The target was a DUF1858 domain-containing protein from Bacillota.

Target sequence: MSEKKGETITGSWPIFRVLQIYPEAREVFQNHGMPCSDCMASVNESIAQGARMHGLDLTKLLVDLNNLWEGE

Starting nanobody, numbered sequentially along the chain: QVQLQESGGGTVQPGGSLKLSCSAAPEIRSKIKFMGWFRQAPGQEREFVAGISRKRGNTYYADSVKGRFTISRDNAMNAVYLQMNSVKAEDTAVYYCAANTRGISLLDAEGYDYWGQGTQVTVSS

Folding the sequences together gives this model.
């Protein structure tokens, strides 16, 4: 099942897919300590893999990501 | 000037129930993207308890309170509530209402721009 706008973002989602659907996610990743340049370093890297690589709290990251579209 | 006002704190027996309320001043209501309850026991850091998003009403809970506490809100985020059921001694703390206007760092106290003064909840036999 491909990732779609409006669906719950999970740790298994590729980072590039989140950025395609929600460009504003770049600021969320950067705020948590995952610079946009690192987000693009590995095609198909998942959110969980990126969080682990950068020592980030996956739960906190996913809560922020899943609330990106509150303004819509 | 008070931007967030908590009420409903008090003493409750273990296993009992208590409902906390928090009202937001009109001038901040349109800025709020997420409301949270935090708590702090003596000698501890403030910890996230529960939160609710403005538009969709998505709710989030700390593991320690899941299934026992329920966060809710009125229609315009004028007020949020924390229903505390099956309370335990470990729930004794000052409970703070907080508002996040940036939409990020939703589970961290450092992400919140406005704070209430706190209301004491004491669980004792």
């Amino acid at each position: 099942m491909s990732e779609k706008k409006g669906e719950t973002i999970t740790g298994s989602w590729p980072i590039f897919r989140v950025l395609q659907i929600y460009p504003e996610a770049r600021e969320v990743f950067q705020n948590h300590g995952m610079p946009c340049s690192d987000c693009m370093a590995s095609v198909n890297e998942s959110i969980a893999q990126g969080a682990r690589m950068h020592g980030l709290d996956l739960t906190k990251l996913l809560v922020d990501l899943n609330n990106l579209w509150e303004g819509e | 000037q008070v931007q967030l006002q908590e009420s409903g704190g008090g003493t409750v027996q273990p296993g009992g129930s208590l409902k906390l309320s928090c009202s937001a001043a009109p001038e901040i209501r349109s800025k709020i993207k997420f409301m949270g309850w935090f708590r702090q026991a003596p000698g501890q850091e403030r910890e996230f308890v529960a939160g609710i998003s403005r538009k969709r009403g998505n709710t989030y809970y700390a593991d320690s309170v899941k299934g026992r506490f329920t966060i809710s809100r009125d229609n315009a985020m004028n007020a949020v509530y924390l229903q505390m059921n099956s309370v335990k001694a470990e729930d004794t703390a000052v409970y703070y209402c907080a508002a996040n206007t940036r939409g990020i760092s939703l589970l961290d106290a450092e992400g919140y721009d406005y704070w209430g003064q706190g209301t004491q909840v004491t669980v004792s036999s």

All structures and binding outcomes described here were computed by prediction, and none was measured.

Round 1 applied R54N/I104K/D108Y to the starting design and was predicted to weaken binding greatly. In the binder's CDR3, I104 had rested against target V28, N31 and D64, and D108 had formed a salt bridge with target K60, while R54 in CDR2 only grazed target E70. The variant could not be placed reliably on the target. Losing the charge pair or putting a lysine beside the nonpolar target V28 could each have been costly, but their effects could not be separated.

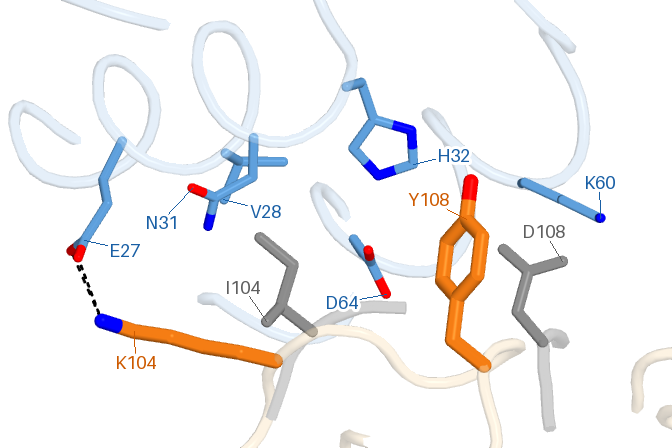
Binder substitutions I104K and D108Y near target E27, V28, N31, H32, K60 and D64, with old side chains in gray, new ones in orange and target residues in blue. Throughout, dashed lines are the polar contacts of just the one model drawn; only those that persist from model to model count as bonds in the text.

In round 2, K55R in CDR2 was predicted to be neutral, so the starting design was kept. The lysine had lain against target E70 and G71 and hydrogen-bonded to the backbone of G71. Arginine retained only the position's main-chain hydrogen bond to target E70, while binder F34 gained contact with target N67. The swap preserved a long, positive side chain, and the changes in contact may have offset each other.

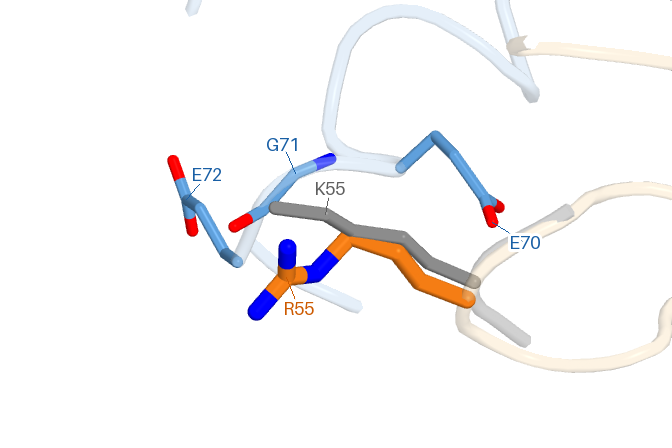
Binder substitution K55R beside target E70, G71 and E72.

Round 3 tried R54K, one position earlier in CDR2, and performed about as well as the starting design in silico. Both arginine and lysine made only marginal contact with target E70. With the charge conserved and the side chain so little involved, there was probably little to gain or lose. The substitution was not carried forward.

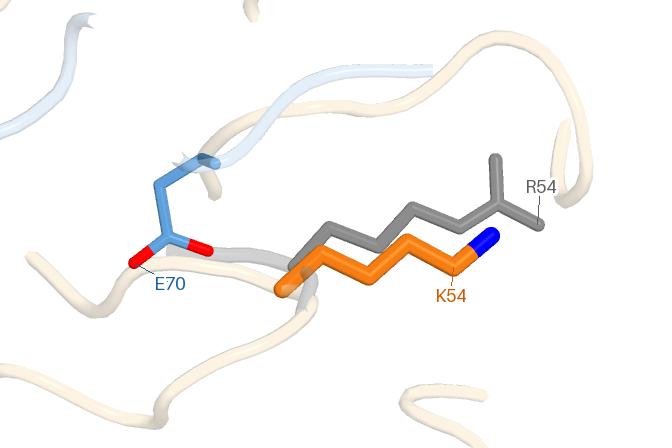
Binder substitution R54K near target E70.

F34L, in CDR1, came in round 4 and was predicted to be deleterious. Phenylalanine and leucine each just brushed target N67, so the contacts did not explain the result. The aromatic ring may have helped support the binder's own loops, and it was retained.

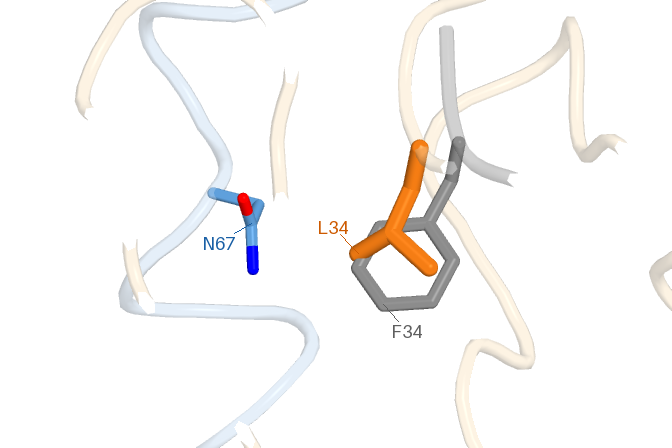
Binder substitution F34L near target N67.

Round 5 changed three consecutive CDR3 residues with L106F/L107Y/D108I, giving what was expected to be a far weaker binder. All three had engaged the target's C-terminal helix. Binder L106 sat against target V63, D64 and N67, binder L107 against target T59, K60 and V63, and binder D108 paired with target K60. No dependable binding arrangement emerged for the variant, which put bulky rings in place of both leucines and removed the negative charge at the same time.

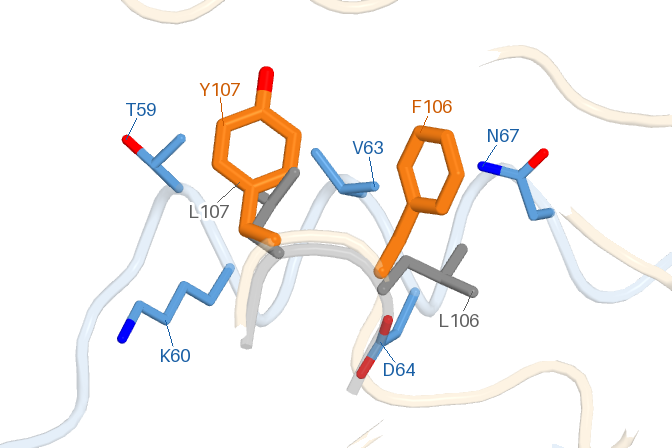
Binder substitutions L106F and L107Y, overlaid on the earlier design's pose, with target T59, K60, V63, D64 and N67.

Round 6 tested L107Y alone, and it underperformed the starting design by a wide margin in silico. Leucine had fitted against target T59, K60 and V63, whereas the tyrosine variant had no trustworthy placement. This substitution was therefore enough for a large predicted loss, although that did not clear the other two in round 5. Either the ring or its polar hydroxyl could have been at fault.

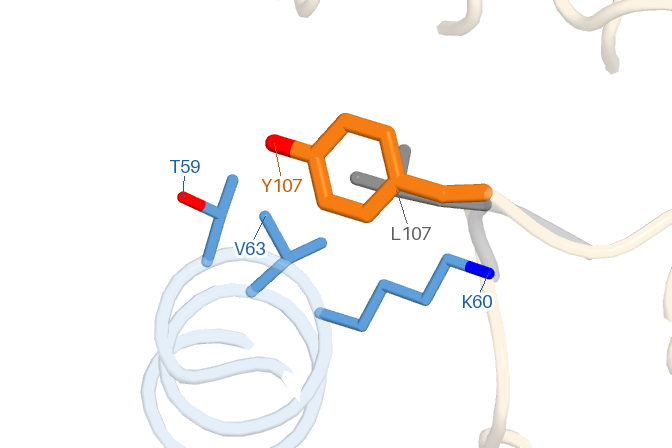
Binder substitution L107Y, overlaid on the earlier design's pose, with target T59, K60 and V63.

In round 7, L107F was predicted to weaken binding severely. Again the leucine's fit against target T59, K60 and V63 gave way to an uncertain complex. Because phenylalanine lacks tyrosine's hydroxyl, the shared outcome pointed to the ring itself. This patch of helix seemed to suit a branched aliphatic side chain much better than a large, flat one.

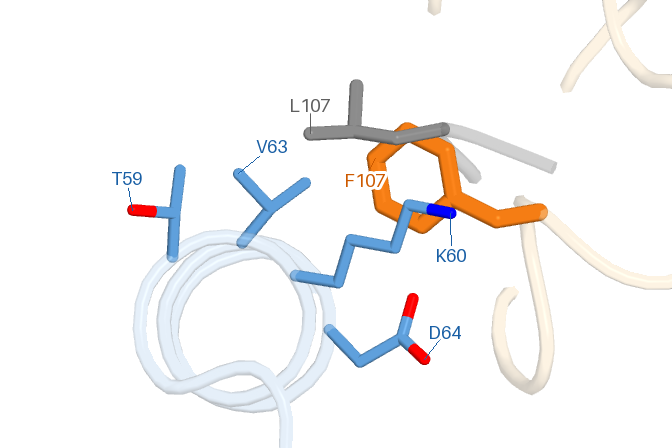
Binder substitution L107F among target T59, K60, V63 and D64.

Round 8 introduced Y60F in CDR2, which underperformed the starting design in silico. The tyrosine had leaned on target V63 and hydrogen-bonded to target N67. Phenylalanine kept the nonpolar contact but had no hydroxyl to offer the asparagine's amide. Since that group is the only difference between the two side chains, the missing hydrogen bond was the likely cause.

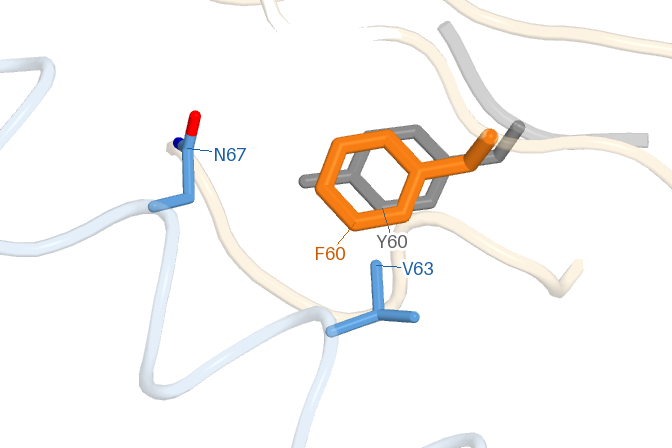
Binder substitution Y60F beside target V63 and N67.

S53Y/L106I/L107I, in round 9, was predicted to be strongly deleterious. In CDR2, the small S53 had touched target E70 and hydrogen-bonded to it, and the two CDR3 leucines had met the target helix around V63. The variant's position on the target was unresolved. Tyrosine may have been too large for the serine's place, and isoleucine, which branches closer to the backbone than leucine, may have fitted the helix poorly. No single substitution could be blamed.

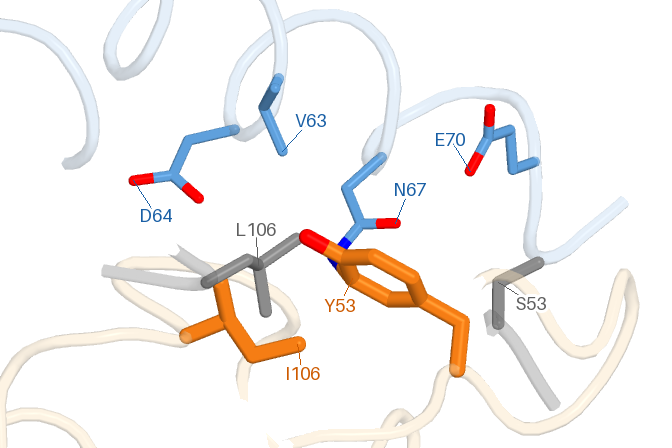
Binder substitutions S53Y and L106I with target V63, D64, N67 and E70.

Round 10 made the CDR3 substitution D108N, and the variant was expected to be a weaker binder than the starting design. Asparagine is nearly the same size as aspartate but is uncharged, so it could not reproduce the salt bridge to target K60. The modelled complex was too uncertain for new contacts to be read, but the close match in shape suggested that the charge mattered.

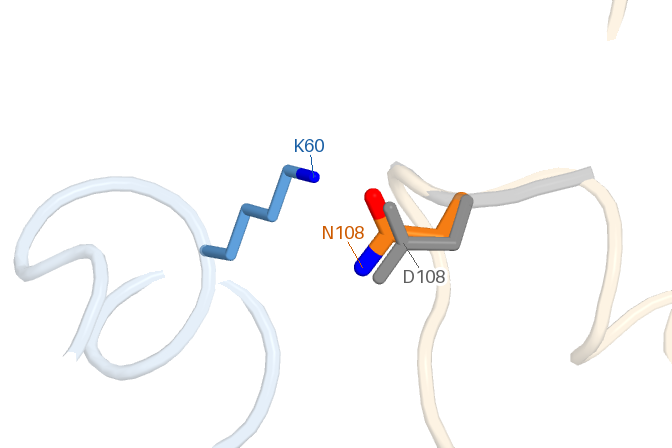
Binder substitution D108N, overlaid on the earlier design's pose, with target K60.

In round 11, L107A was predicted to weaken binding. Alanine's methyl group was probably too short to cover target T59, K60 and V63 as leucine had, though the variant gave no reliable structure to check. Together with the larger losses for tyrosine and phenylalanine, this suggested that binder position 107 needed a side chain of about leucine's size and shape.

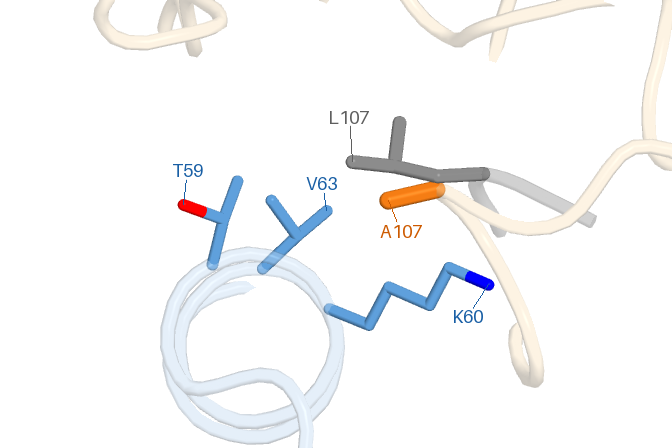
Binder substitution L107A facing target T59, K60 and V63.

Round 12 combined R54Q/Y60R/I104Y and underperformed in silico, leaving the starting sequence as the best design so far. Binder R54 had hardly reached target E70, but binder Y60 had engaged target V63 and N67, and binder I104 had met target V28, N31 and D64. How the variant would sit remained unclear. Losing the tyrosine at position 60 was a plausible contributor given round 8, though the other two substitutions could also have played a part.

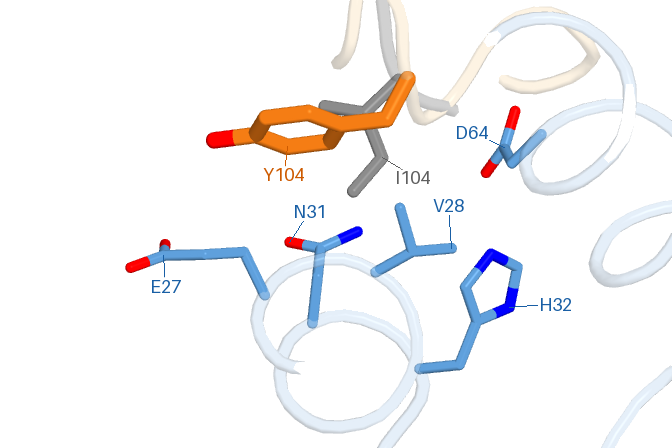
Binder substitution I104Y near target E27, V28, N31, H32 and D64.

Round 13 placed S105R in CDR3 and was predicted to strengthen binding. Serine had hydrogen-bonded to target N31 and, through its main chain, to target D64. Arginine kept both interactions, added a hydrogen bond to the backbone of target N31 and lay against target H32. Its length and its hydrogen-bond-donating tip probably let it engage more of that helix. Elsewhere, binder Y60 gained a hydrogen bond to target E70, and binder I104 lost contact with target V28. This variant became the best design so far.

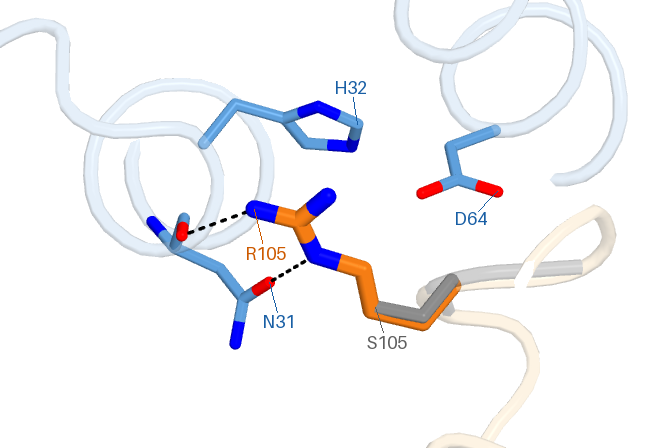
Binder substitution S105R with target N31, H32 and D64.

In round 14, K55R/T101I/I104L was added to the S105R design and outperformed it in silico. In that background, binder K55 had contacted target E70, G71 and E72 and hydrogen-bonded to the backbone of E72. Arginine bonded instead to the backbones of target E70 and G71, at a helix end where exposed carbonyls suit a positive side chain. The main chains of binder R55 and R56 also gained hydrogen bonds to target E70, while binder N58 and Y60 lost their links to it.

In CDR3, I104 had been touching only target N31, whereas leucine reached target E27 and V28. Binder position 101 made no lasting target contact as either threonine or isoleucine. K55R had been neutral alone, but in a different background, so the gain could not be assigned to any one substitution. All three were carried forward.

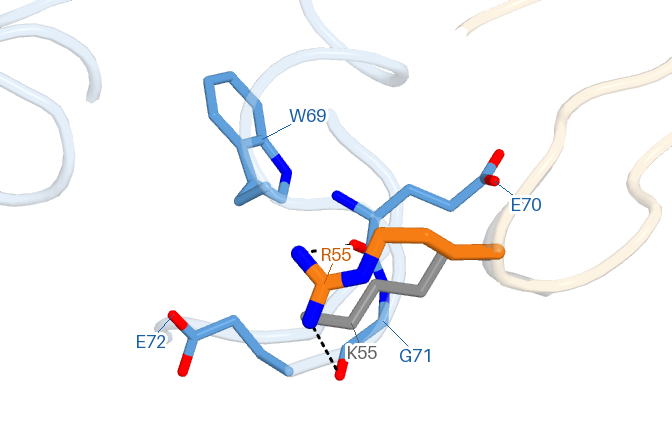
Binder substitution K55R beside target W69, E70, G71 and E72.

D108E, in round 15, was predicted to be deleterious relative to the best design so far and was not kept. Glutamate preserved both the contact and the salt bridge with target K60, but binder R55 no longer rested on target G71, nor binder L104 on target E27. The extra methylene may have shifted how the nanobody sat. A negative charge alone was apparently not enough at this CDR3 position, where reach also seemed to matter.

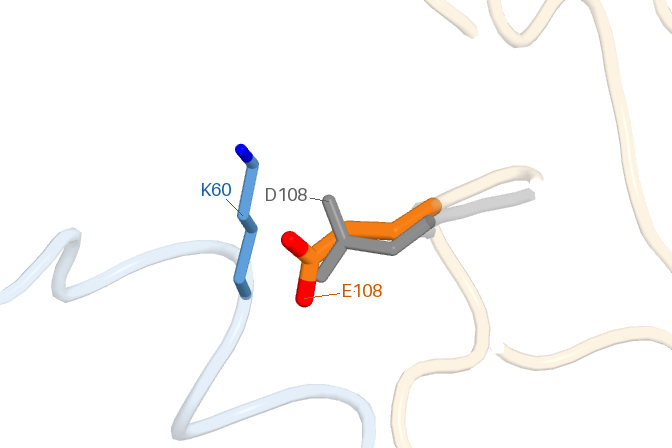
Binder substitution D108E next to target K60.

Round 16 introduced G103L in CDR3, and the variant was expected to be a stronger binder. Glycine had only skimmed target D64, while leucine supplied a side chain that settled against target E70. Binder R54 gained a main-chain hydrogen bond to that glutamate, and binder Y60 gained packing against target N67. Binder R55 exchanged its bond to the backbone of target E70 for one to that of W69, and ceased to rest on target G71. The leucine plausibly filled open space beside the helix end held by CDR2. This became the best design so far.

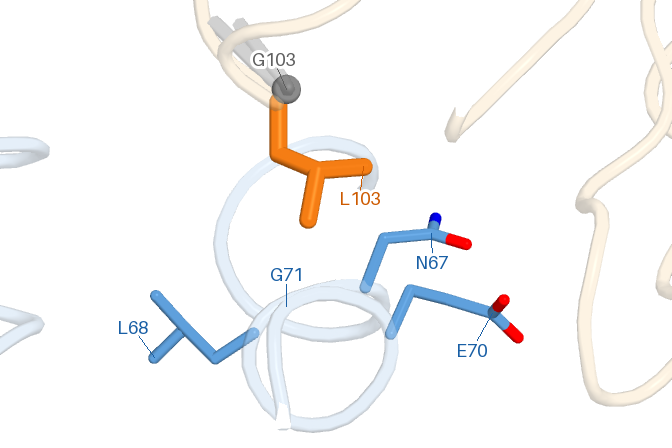
Binder substitution G103L with target N67, L68, E70 and G71.

In round 17, R54M/R55Q/D108A was predicted to weaken binding sharply and was discarded. Methionine lost binder position 54's main-chain hydrogen bond to target E70. Glutamine at position 55 still held target E70, but lacked arginine's bonds to the backbones of target W69 and E72 and its packing against E72. Alanine at position 108 gave up the salt bridge to target K60 and made no persistent contact. Polar interactions were thus lost at both ends of the helical binding surface, which together could account for the drop.

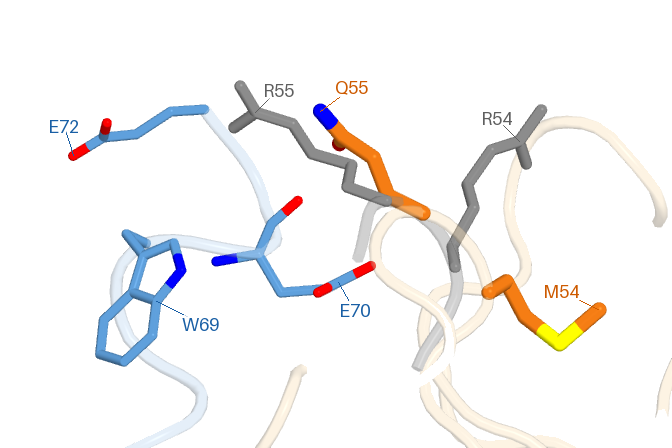
Binder substitutions R54M and R55Q near target W69, E70 and E72.

Round 18 tried S53G/R55Y/L107G, which badly underperformed the best design so far in silico. The glycines removed the serine hydroxyl beside target E70 and the leucine covering target T59, K60 and V63, while tyrosine replaced the arginine that had bonded to the target's C-terminal backbone. No credible complex was obtained. The loss agreed with the earlier sensitivity of binder position 107, although the CDR2 substitutions and added loop flexibility might also have contributed.

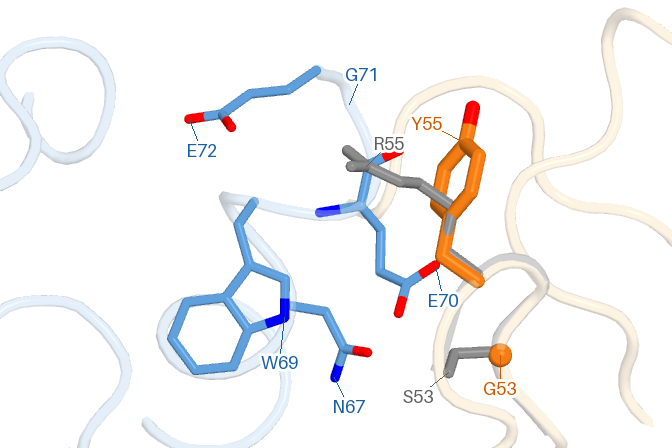
Binder substitutions S53G and R55Y, overlaid on the earlier design's pose, with target N67, W69, E70, G71 and E72.

Round 19 applied Y60F to the best design so far, where it was predicted to weaken binding. The ring still lay against target V63 and N67, but its hydrogen bond to N67 was gone, as was the main-chain bond from binder R54 to target E70. The same outcome in two backgrounds supported the inference that the hydroxyl mattered, and tyrosine stayed.

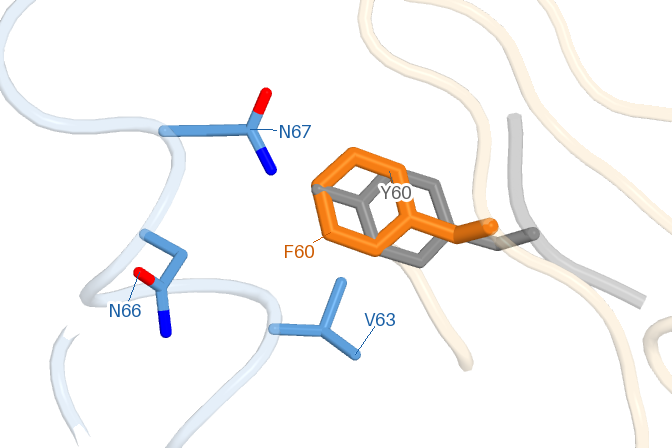
Binder substitution Y60F with target V63, N66 and N67.

The best design overall was the one from round 16, carrying K55R/T101I/G103L/I104L/S105R. It was expected to be a far stronger binder than the starting nanobody, and its interface was modelled with confidence.

Final sequence: QVQLQESGGGTVQPGGSLKLSCSAAPEIRSKIKFMGWFRQAPGQEREFVAGISRRRGNTYYADSVKGRFTISRDNAMNAVYLQMNSVKAEDTAVYYCAANIRLLRLLDAEGYDYWGQGTQVTVSS

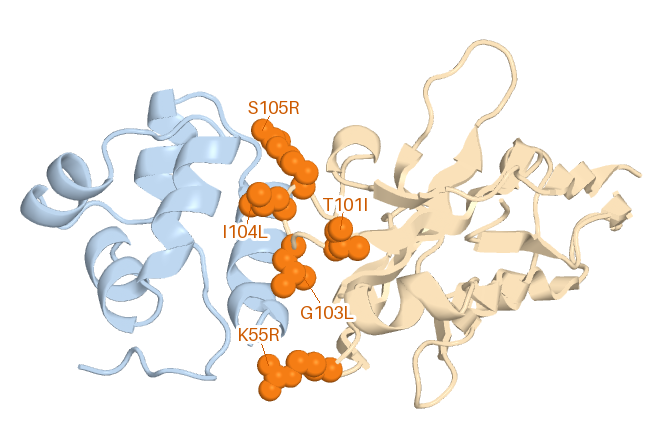
The whole final complex, with the target in pale blue, the binder in pale orange and the side chains that differ from the start as orange spheres.

Overall, the predictions favored a binder that followed the target's C-terminal helix with CDR3 and held its end with CDR2. Along the helix, they favored leucines at binder positions 106 and 107 around target V63, an aspartate at 108 opposite target K60, and a tyrosine at 60 to hydrogen-bond with target N67. Around target E70, the preferred design had a nonpolar leucine at 103, a small hydroxyl-bearing serine at 53, main-chain hydrogen bonds from positions 54 to 56, and an arginine at 55 reaching the target backbone. On the other contacted helix, a long hydrogen-bond donor, arginine at 105, suited target N31 and H32, with leucine at 104 against target E27 and V28. Support for binder S53, L104 and L106 was less direct because those positions were never varied alone, and R55 was part of a predicted gain only in combination.

The predictions argued against aromatic or very small side chains at binder position 107, against neutralizing or lengthening D108, against removing the hydroxyl of Y60, and against trading F34 for leucine. They favored leaving those residues intact and extending the interface with larger side chains at 103 and 105, where the starting loop had offered only glycine and serine.